# Reading a nanobody interface on NosL

The nanobody studied here covers a mostly helical surface of NosL, a nitrous oxide reductase accessory protein from Azovibrio restrictus. This surface combines two helical stretches with an adjoining loop and carries both hydrophobic and charged side chains.

Target sequence: MQRRLILKTGLAGLALAGSGGLGAATQDCGSSLREDPNPLEGELEKYPRCAHCGMDRRKFHYSRALVRYQGNLVEGTCSIHCLAVSLVKNLGKEAQALHIADYGSPAEPRPLAEATRASFIVGGEFPRVMSKRPKTAFADPELARQAQADKGGELVSYDQALLAAYTDLAEAPKTRRERRREQQPGS

Starting nanobody: QVQLQESGGGLVQAGGSLRLSCAASGGISSIFLMGWFRQAPGKEREFVAASFWRGDVTYYADSVRGRFTISRDNAKNTVYLEMNSLKPEDTAVYYCAARVFVRTGSGYSRLRTFWGQGTQVTVSS

Backbone model:
């Protein structure tokens, strides 16, 4: 009985698990985008790491983002910082759905909300993820106002938060180049 | 609606240089990112370079890094692609693209990409 179960389970199970091994090998060889028509189902199991910096999206569940491009091409990020990077790299594709963790939710992991409808706080005493000034999303605008009163920062729309992410991304290399130029004039 | 007009394409010998221009008009206050894509015969359109409308951050495809330089003139609403050390494999139609914030009928912002008509670059051996 055990020998028959081992052989049947081993052959069928290993064949299916072997396909999983082949799947993992193919995923390592190319684009981080994955075709997924139902990206919110089992989202953290399917997208456990940030596509751009490799940070653990389960650990950073409270700041994570998920983007679906045309053709149901999906990737997950640790924060709006890496979402901004994704949008640059995929400029040729229309972004059709943008999701961001609802920081105001008490749930763990925090649920994803529609990013374009969320309220954001830029700055304040919130966790920093990939950026020196946090950009924290709230599905409920009243919770955003309460959080701003408690921890500071500027209450902004999604498009203002994304512009802030691009501004922070754009300024970091300029600051380092500026310092080098000032230290070595006229080389 | 944003309209994009490319210019500066043409025929050049391998090792030569070209400068592409892309002028934007209409709805330009919402542009935050501009870039270049190219499409060779029988291939899909591929990313070449992108620049933020504000700041100095640029992105390049690995195949063009060190040979191509993207730049912009915000006063003229124009992005440039300086192409040096051109190779026959750089032969393609080059498309300008702009990523903009567009408000929907519900008032929410959406990211849209607008495309130019393309300009032919041909690099002879």

Numbering runs sequentially along each chain and follows no antibody scheme. All structures and effects on binding are computed predictions, with no experiment behind them. Each design is compared with the template, the best design so far, and every substitution is in the nanobody.

## 1. Position 56

D56 in CDR2 only grazes target A170 and K174. What does D to Y at position 56 do?

Result: The predicted effect is neutral, and the template stays. Y56 packs on target K174, but the pose shifts and binder L33, F37 and F52 each lose a contact, perhaps cancelling the gain.

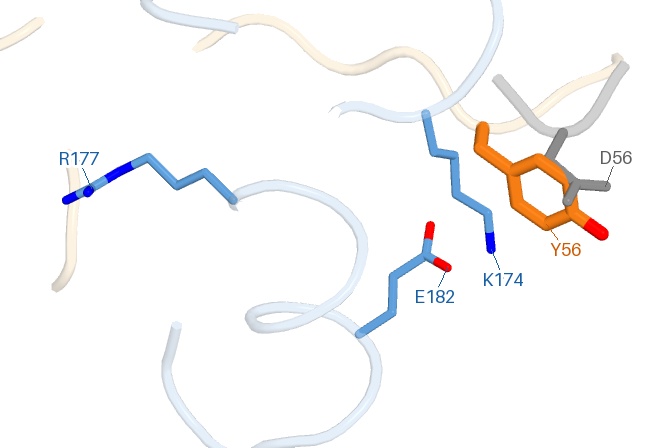
D to Y at position 56 near target K174, R177 and E182, with the old side chain gray, the new one orange and target residues blue. Only one of the repeated predictions is pictured each time, with dashes for its possible hydrogen bonds; the text goes by what most predictions agree on, which may be fewer bonds.

## 2. Positions 33 and 113

L33 in CDR1 packs on target V88 and L91, while T113 in CDR3 hydrogen-bonds to the target L91 backbone. What follows from L to V at position 33 with T to I at position 113?

Result: The predicted effect is strongly positive, making this the template. V33 keeps the same partners. I113 lies along target G92, K93 and E94, with a backbone hydrogen bond to E94, and binder F32 gains target A84 and L87. Better loop packing may help, though neither substitution is tested alone.

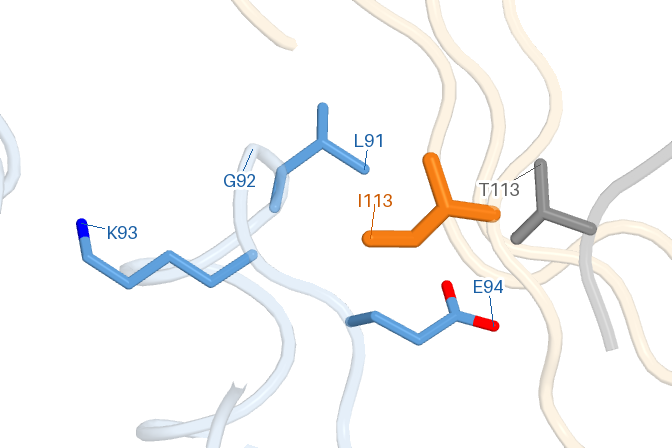
T to I at position 113 beside target L91, G92, K93 and E94.

## 3. Position 35

G35 in CDR1 has marginal contact with target L91. How does G to A at position 35 fare?

Result: The predicted effect is strongly negative. A35 gets no better hold on L91, and the shifted pose takes binder F32 off target A84 and L87. There may be no room for even a methyl group.

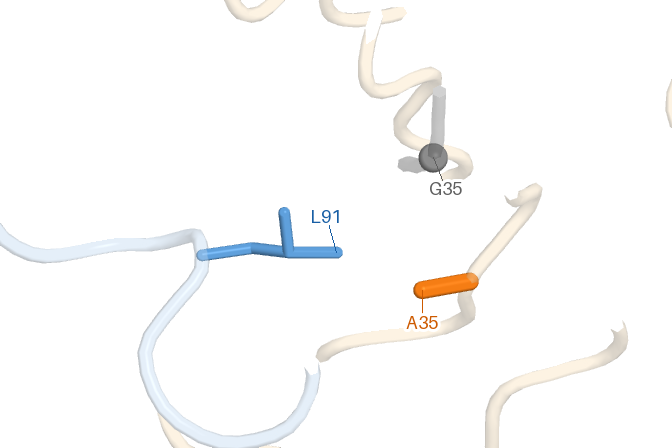
G to A at position 35 near target L91.

## 4. Positions 34 and 101

M34 in CDR1 brushes target L91, and F101 in CDR3 packs on target D159 and L162. What about M to A at position 34 with F to Y at position 101?

Result: This pair has a large negative predicted effect. A34 still only brushes L91, while Y101 keeps D159 but loses L162. The added hydroxyl may suit that leucine poorly, or trimming the methionine may unsettle the nanobody's core.

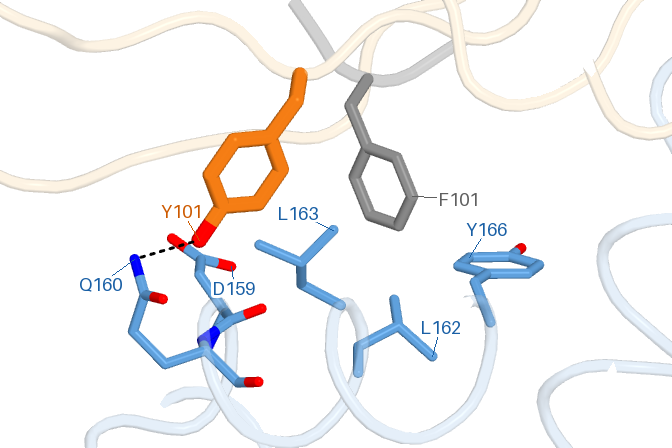
F to Y at position 101 near target D159, L162, L163 and Y166.

## 5. Positions 101 and 111

In CDR3, F101 rests on target D159 and L162, and L111 on target L87. What happens with F to E at position 101 and L to D at position 111?

Result: The predicted effect is sharply negative, and no reliable binding pose emerges. Both substitutions put acids where hydrophobic groups meet leucines, and E101 might also repel target D159. Either could be responsible.

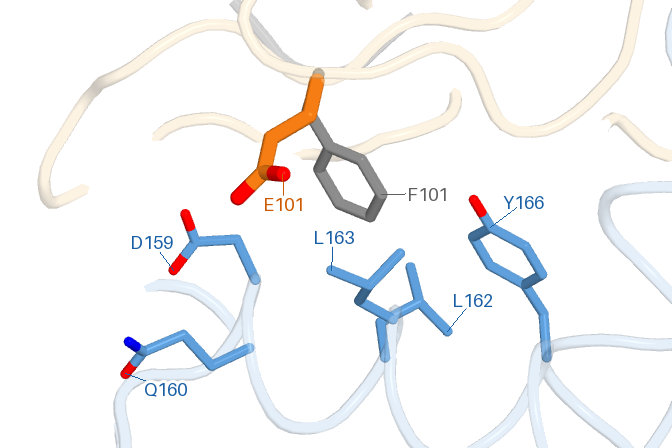
F to E at position 101, laid onto the template's pose near target D159, L162 and L163.

## 6. Position 54

R54 in CDR2 packs against target Y166. What is the effect of R to L at position 54?

Result: The prediction is essentially unchanged, so the template stands. L54 also packs on Y166, suggesting that this contact needs no charge.

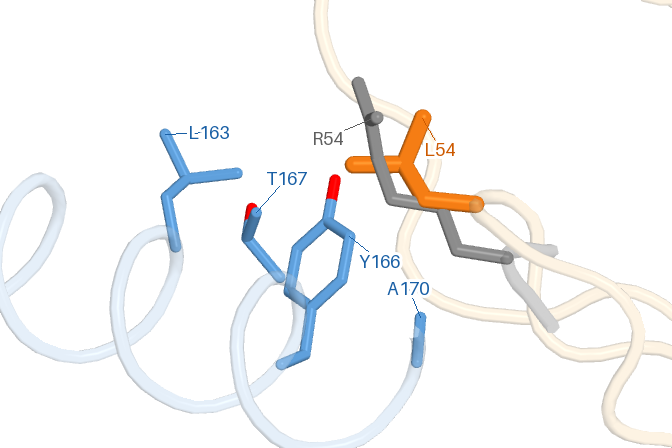
R to L at position 54 near target L163, Y166, T167 and A170.

## 7. Positions 54 and 99

R54 touches target Y166. R99 in CDR3 packs on target L87 and L91 and hydrogen-bonds to the backbone of L87, N90, L91 and K93. How do R to F at position 54 and R to W at position 99 fare together?

Result: The predicted effect is heavily negative, with no dependable pose. Position 99 is the likelier cause, since position 54 accepts leucine and tryptophan cannot reproduce arginine's fan of hydrogen bonds, but the pairing leaves this unproven.

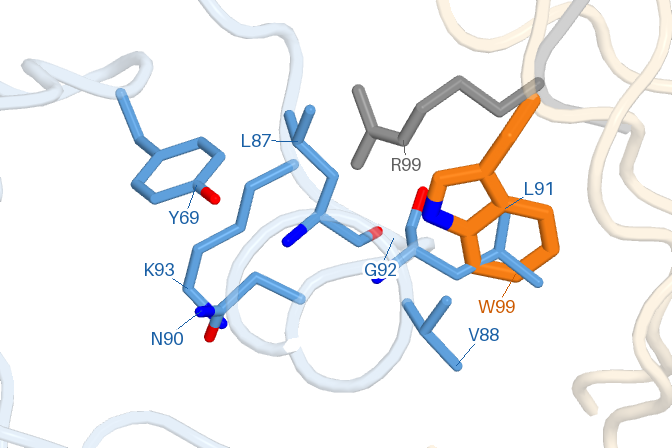
R to W at position 99, laid onto the template's pose near target L87, N90, L91 and K93.

## 8. Position 52

F52 in CDR2 packs on target V88 and L169. What does F to E at position 52 bring?

Result: A positive predicted effect makes this the new template. E52 packs on target V88 and Y166, and binder F32 gains a backbone hydrogen bond to Y166. The glutamate forms no salt bridge, so the benefit may lie in the shifted pose; its own contacts do not explain it.

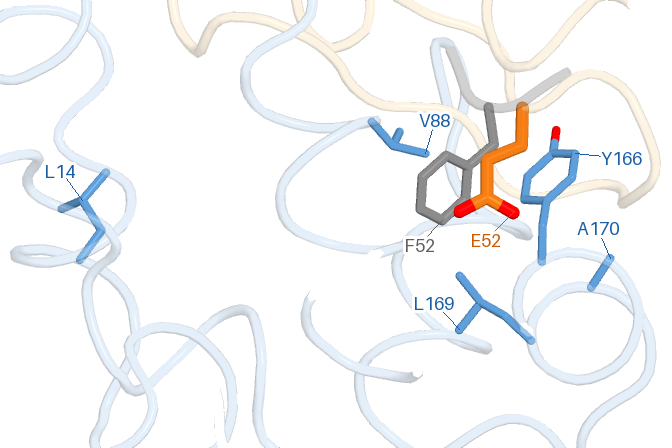
F to E at position 52 near target V88, Y166, L169 and A170.

## 9. Positions 32 and 34

F32 in CDR1 packs on target A84, L87, V88 and Y166, and M34 grazes target L91. What comes of F to Y at position 32 with M to L at position 34?

Result: The predicted effect is strongly negative. Y32 moves to target L162, L163 and Y166 and hydrogen-bonds to the D159 backbone, while L34 still grazes L91. Binder W53 and R54 lose backbone hydrogen bonds to target Y166. The contacts do not show which substitution is costly.

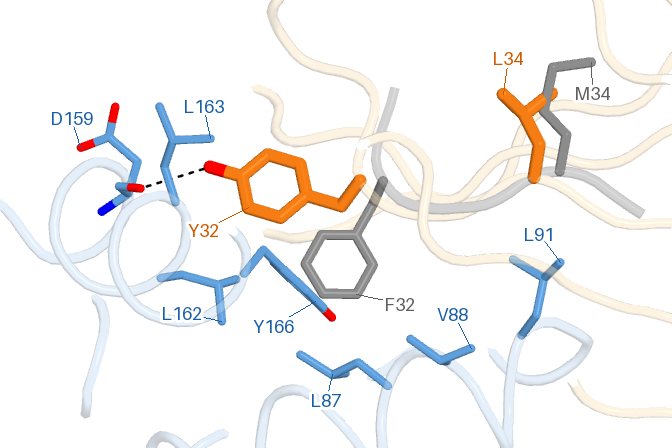
F to Y at position 32 and M to L at position 34 near target L91, D159, L163 and Y166.

## 10. Position 112

R112 in CDR3 forms a salt bridge with target E94. What does R to Y at position 112 do?

Result: Here the predicted effect is large and negative. Y112 hardly reaches E94, and binder F32 leaves target A84, L87 and V88. The lost charge pair probably helps hold the pose.

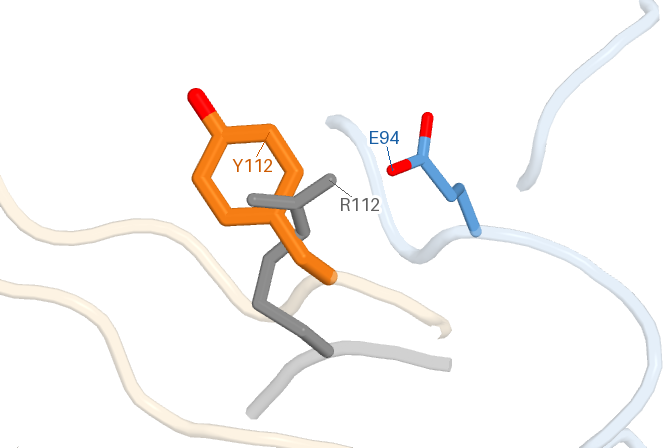
R to Y at position 112 beside target E94.

## 11. Position 32

F32 sits against target A84, L87, V88 and Y166, with a backbone hydrogen bond to Y166. How does F to R at position 32 fare?

Result: The predicted effect is strongly positive, and this design becomes the template. R32 forms a salt bridge with target D159 and packs on target L163. As the pose shifts, binder W53, R54 and D56 gain target L163, T167 and A170, respectively. Arginine plausibly suits this helix by offering a hydrocarbon stem to the leucine and a charge to the aspartate.

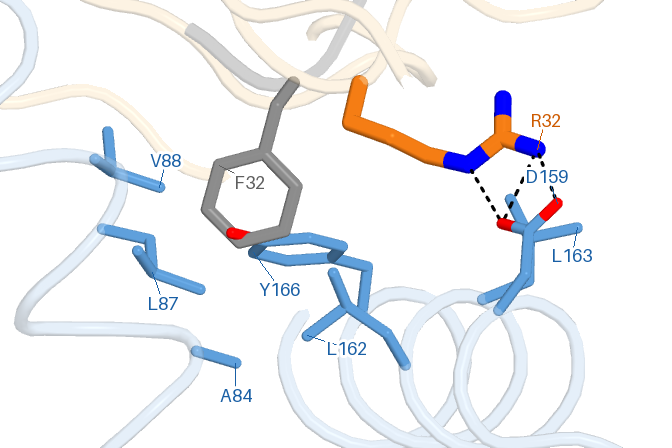
F to R at position 32 near target V88, D159, L163 and Y166.

## 12. Position 52

E52 packs on target Y166. What follows from E to L at position 52?

Result: The predicted effect is negative. L52 touches target Y166 and A170, but binder R32 loses its salt bridge and binder W53 leaves target L163 and Y166. Glutamate may matter through how it positions these neighbors.

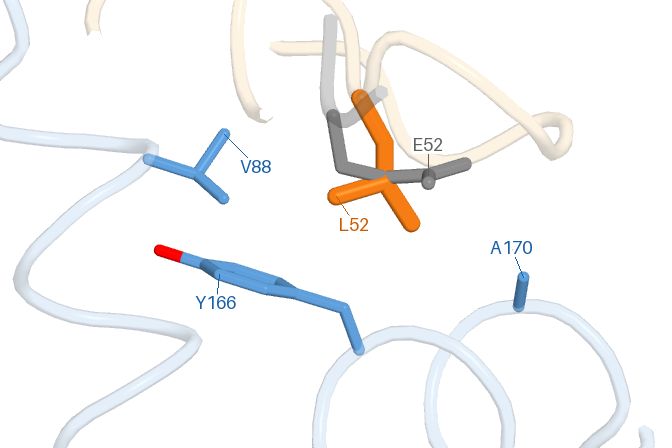
E to L at position 52 near target V88, Y166 and A170.

## 13. Position 99

R99 hydrogen-bonds to the target backbone at L87, N90, L91 and K93. What happens with R to E at position 99?

Result: The predicted effect is severely negative, and the nanobody cannot be placed with confidence. Backbone carbonyls at a helix end favor hydrogen-bond donors and positive charge, and glutamate offers neither, which likely explains the loss.

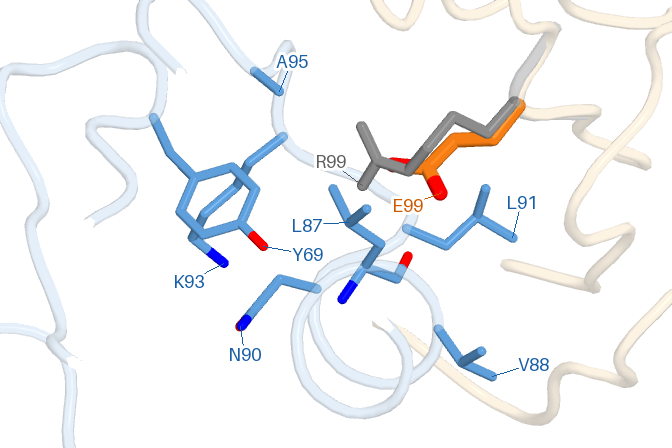
R to E at position 99, laid onto the template's pose near target L87, N90, L91 and K93.

## 14. Positions 52 and 106

E52 touches target Y166, while S106 in CDR3 has no consistent partner. What about E to L at position 52 with S to G at position 106?

Result: The pair's predicted effect is negative. L52 packs on target V88 and Y166, and G106 finds no lasting contact. Binder R32 and W53 suffer the same losses as in design 12, so the leucine probably accounts for the outcome.

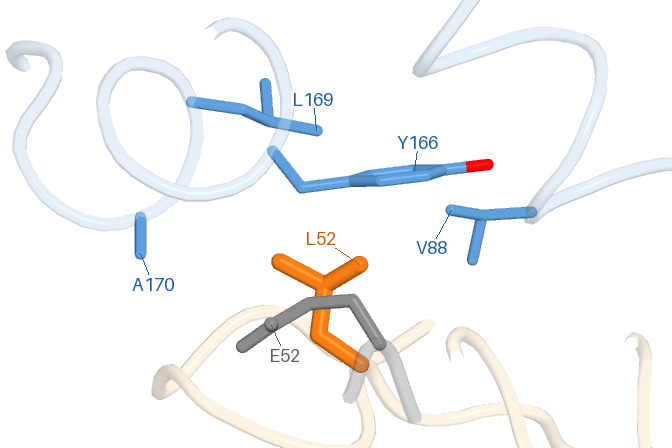
E to L at position 52 near target V88, Y166, L169 and A170.

## 15. Position 32

R32 pairs with target D159 and packs on target L163. What does R to L at position 32 do?

Result: The predicted effect comes out negative. L32 touches target Y166 instead, and binder W53 and R54 lose packing on that helix. Losing the salt bridge probably contributes.

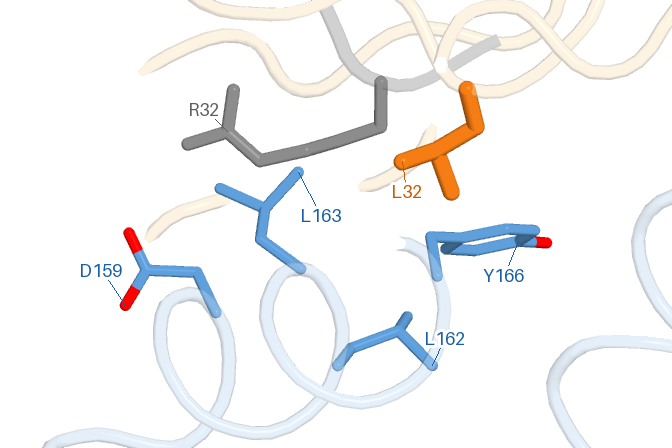
R to L at position 32 near target D159, L162, L163 and Y166.

## 16. Positions 32 and 52

R32 engages target D159 and L163, and E52 meets target Y166. How do R to L at position 32 and E to L at position 52 fare together?

Result: The predicted effect is about neutral and the template stays, although each substitution is negative alone. L32 packs on target L162, L163 and Y166, and L52 on target V88, Y166, L169 and A170. This broader hydrophobic patch may compensate for the missing salt bridge.

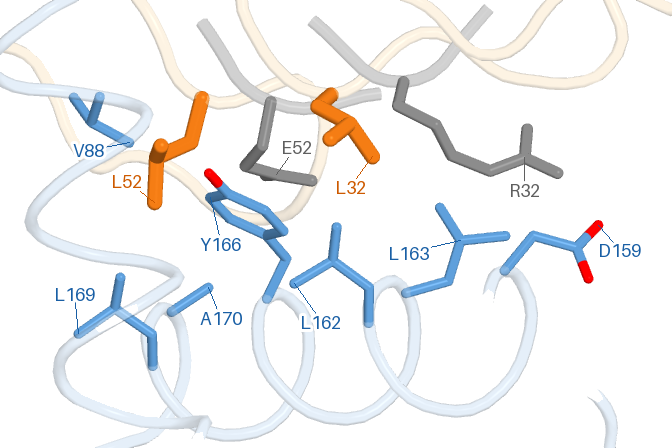
R to L at position 32 and E to L at position 52 near target V88, D159, L163, Y166 and L169.

## What this target wants

Design 11 is the best overall, with predicted binding far better than the start and a confidently modelled interface. It carries R32, V33, E52 and I113.

Final nanobody: QVQLQESGGGLVQAGGSLRLSCAASGGISSIRVMGWFRQAPGKEREFVAASEWRGDVTYYADSVRGRFTISRDNAKNTVYLEMNSLKPEDTAVYYCAARVFVRTGSGYSRLRIFWGQGTQVTVSS

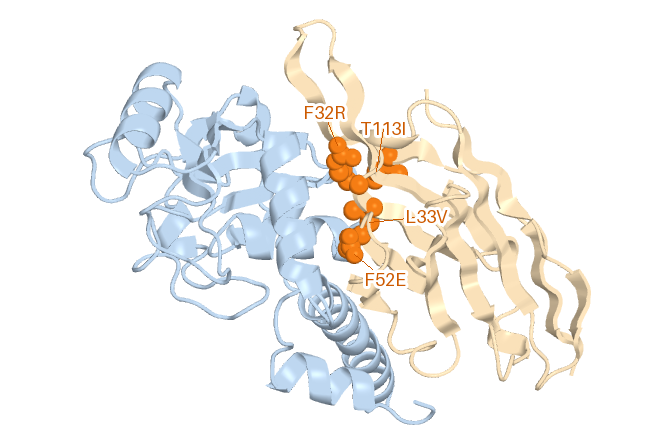
The final complex, with the target pale blue, the binder pale orange and side chains that differ from the start as orange spheres.

The predictions favor arginine at three binder positions: 99 for the target backbone from L87 to K93, 112 for target E94, and 32 for target D159. Around these, they favor hydrophobic packing, with binder V33 on target V88 and L91, I113 along target G92 to E94, F101 on target L162 and L111 on target L87. Support for these four comes from paired substitutions.

Binder positions 32 and 52 are best chosen together: arginine with glutamate and a pair of leucines do about equally well, while mixing the two does worse. Positions 54 and 56 tolerate the single substitutions tried.

The predictions argue against alanine in place of binder G35, replacing R99 or R112, and acids at 101 and 111 together. Both designs that alter binder M34 also fare poorly, though each carries a second substitution.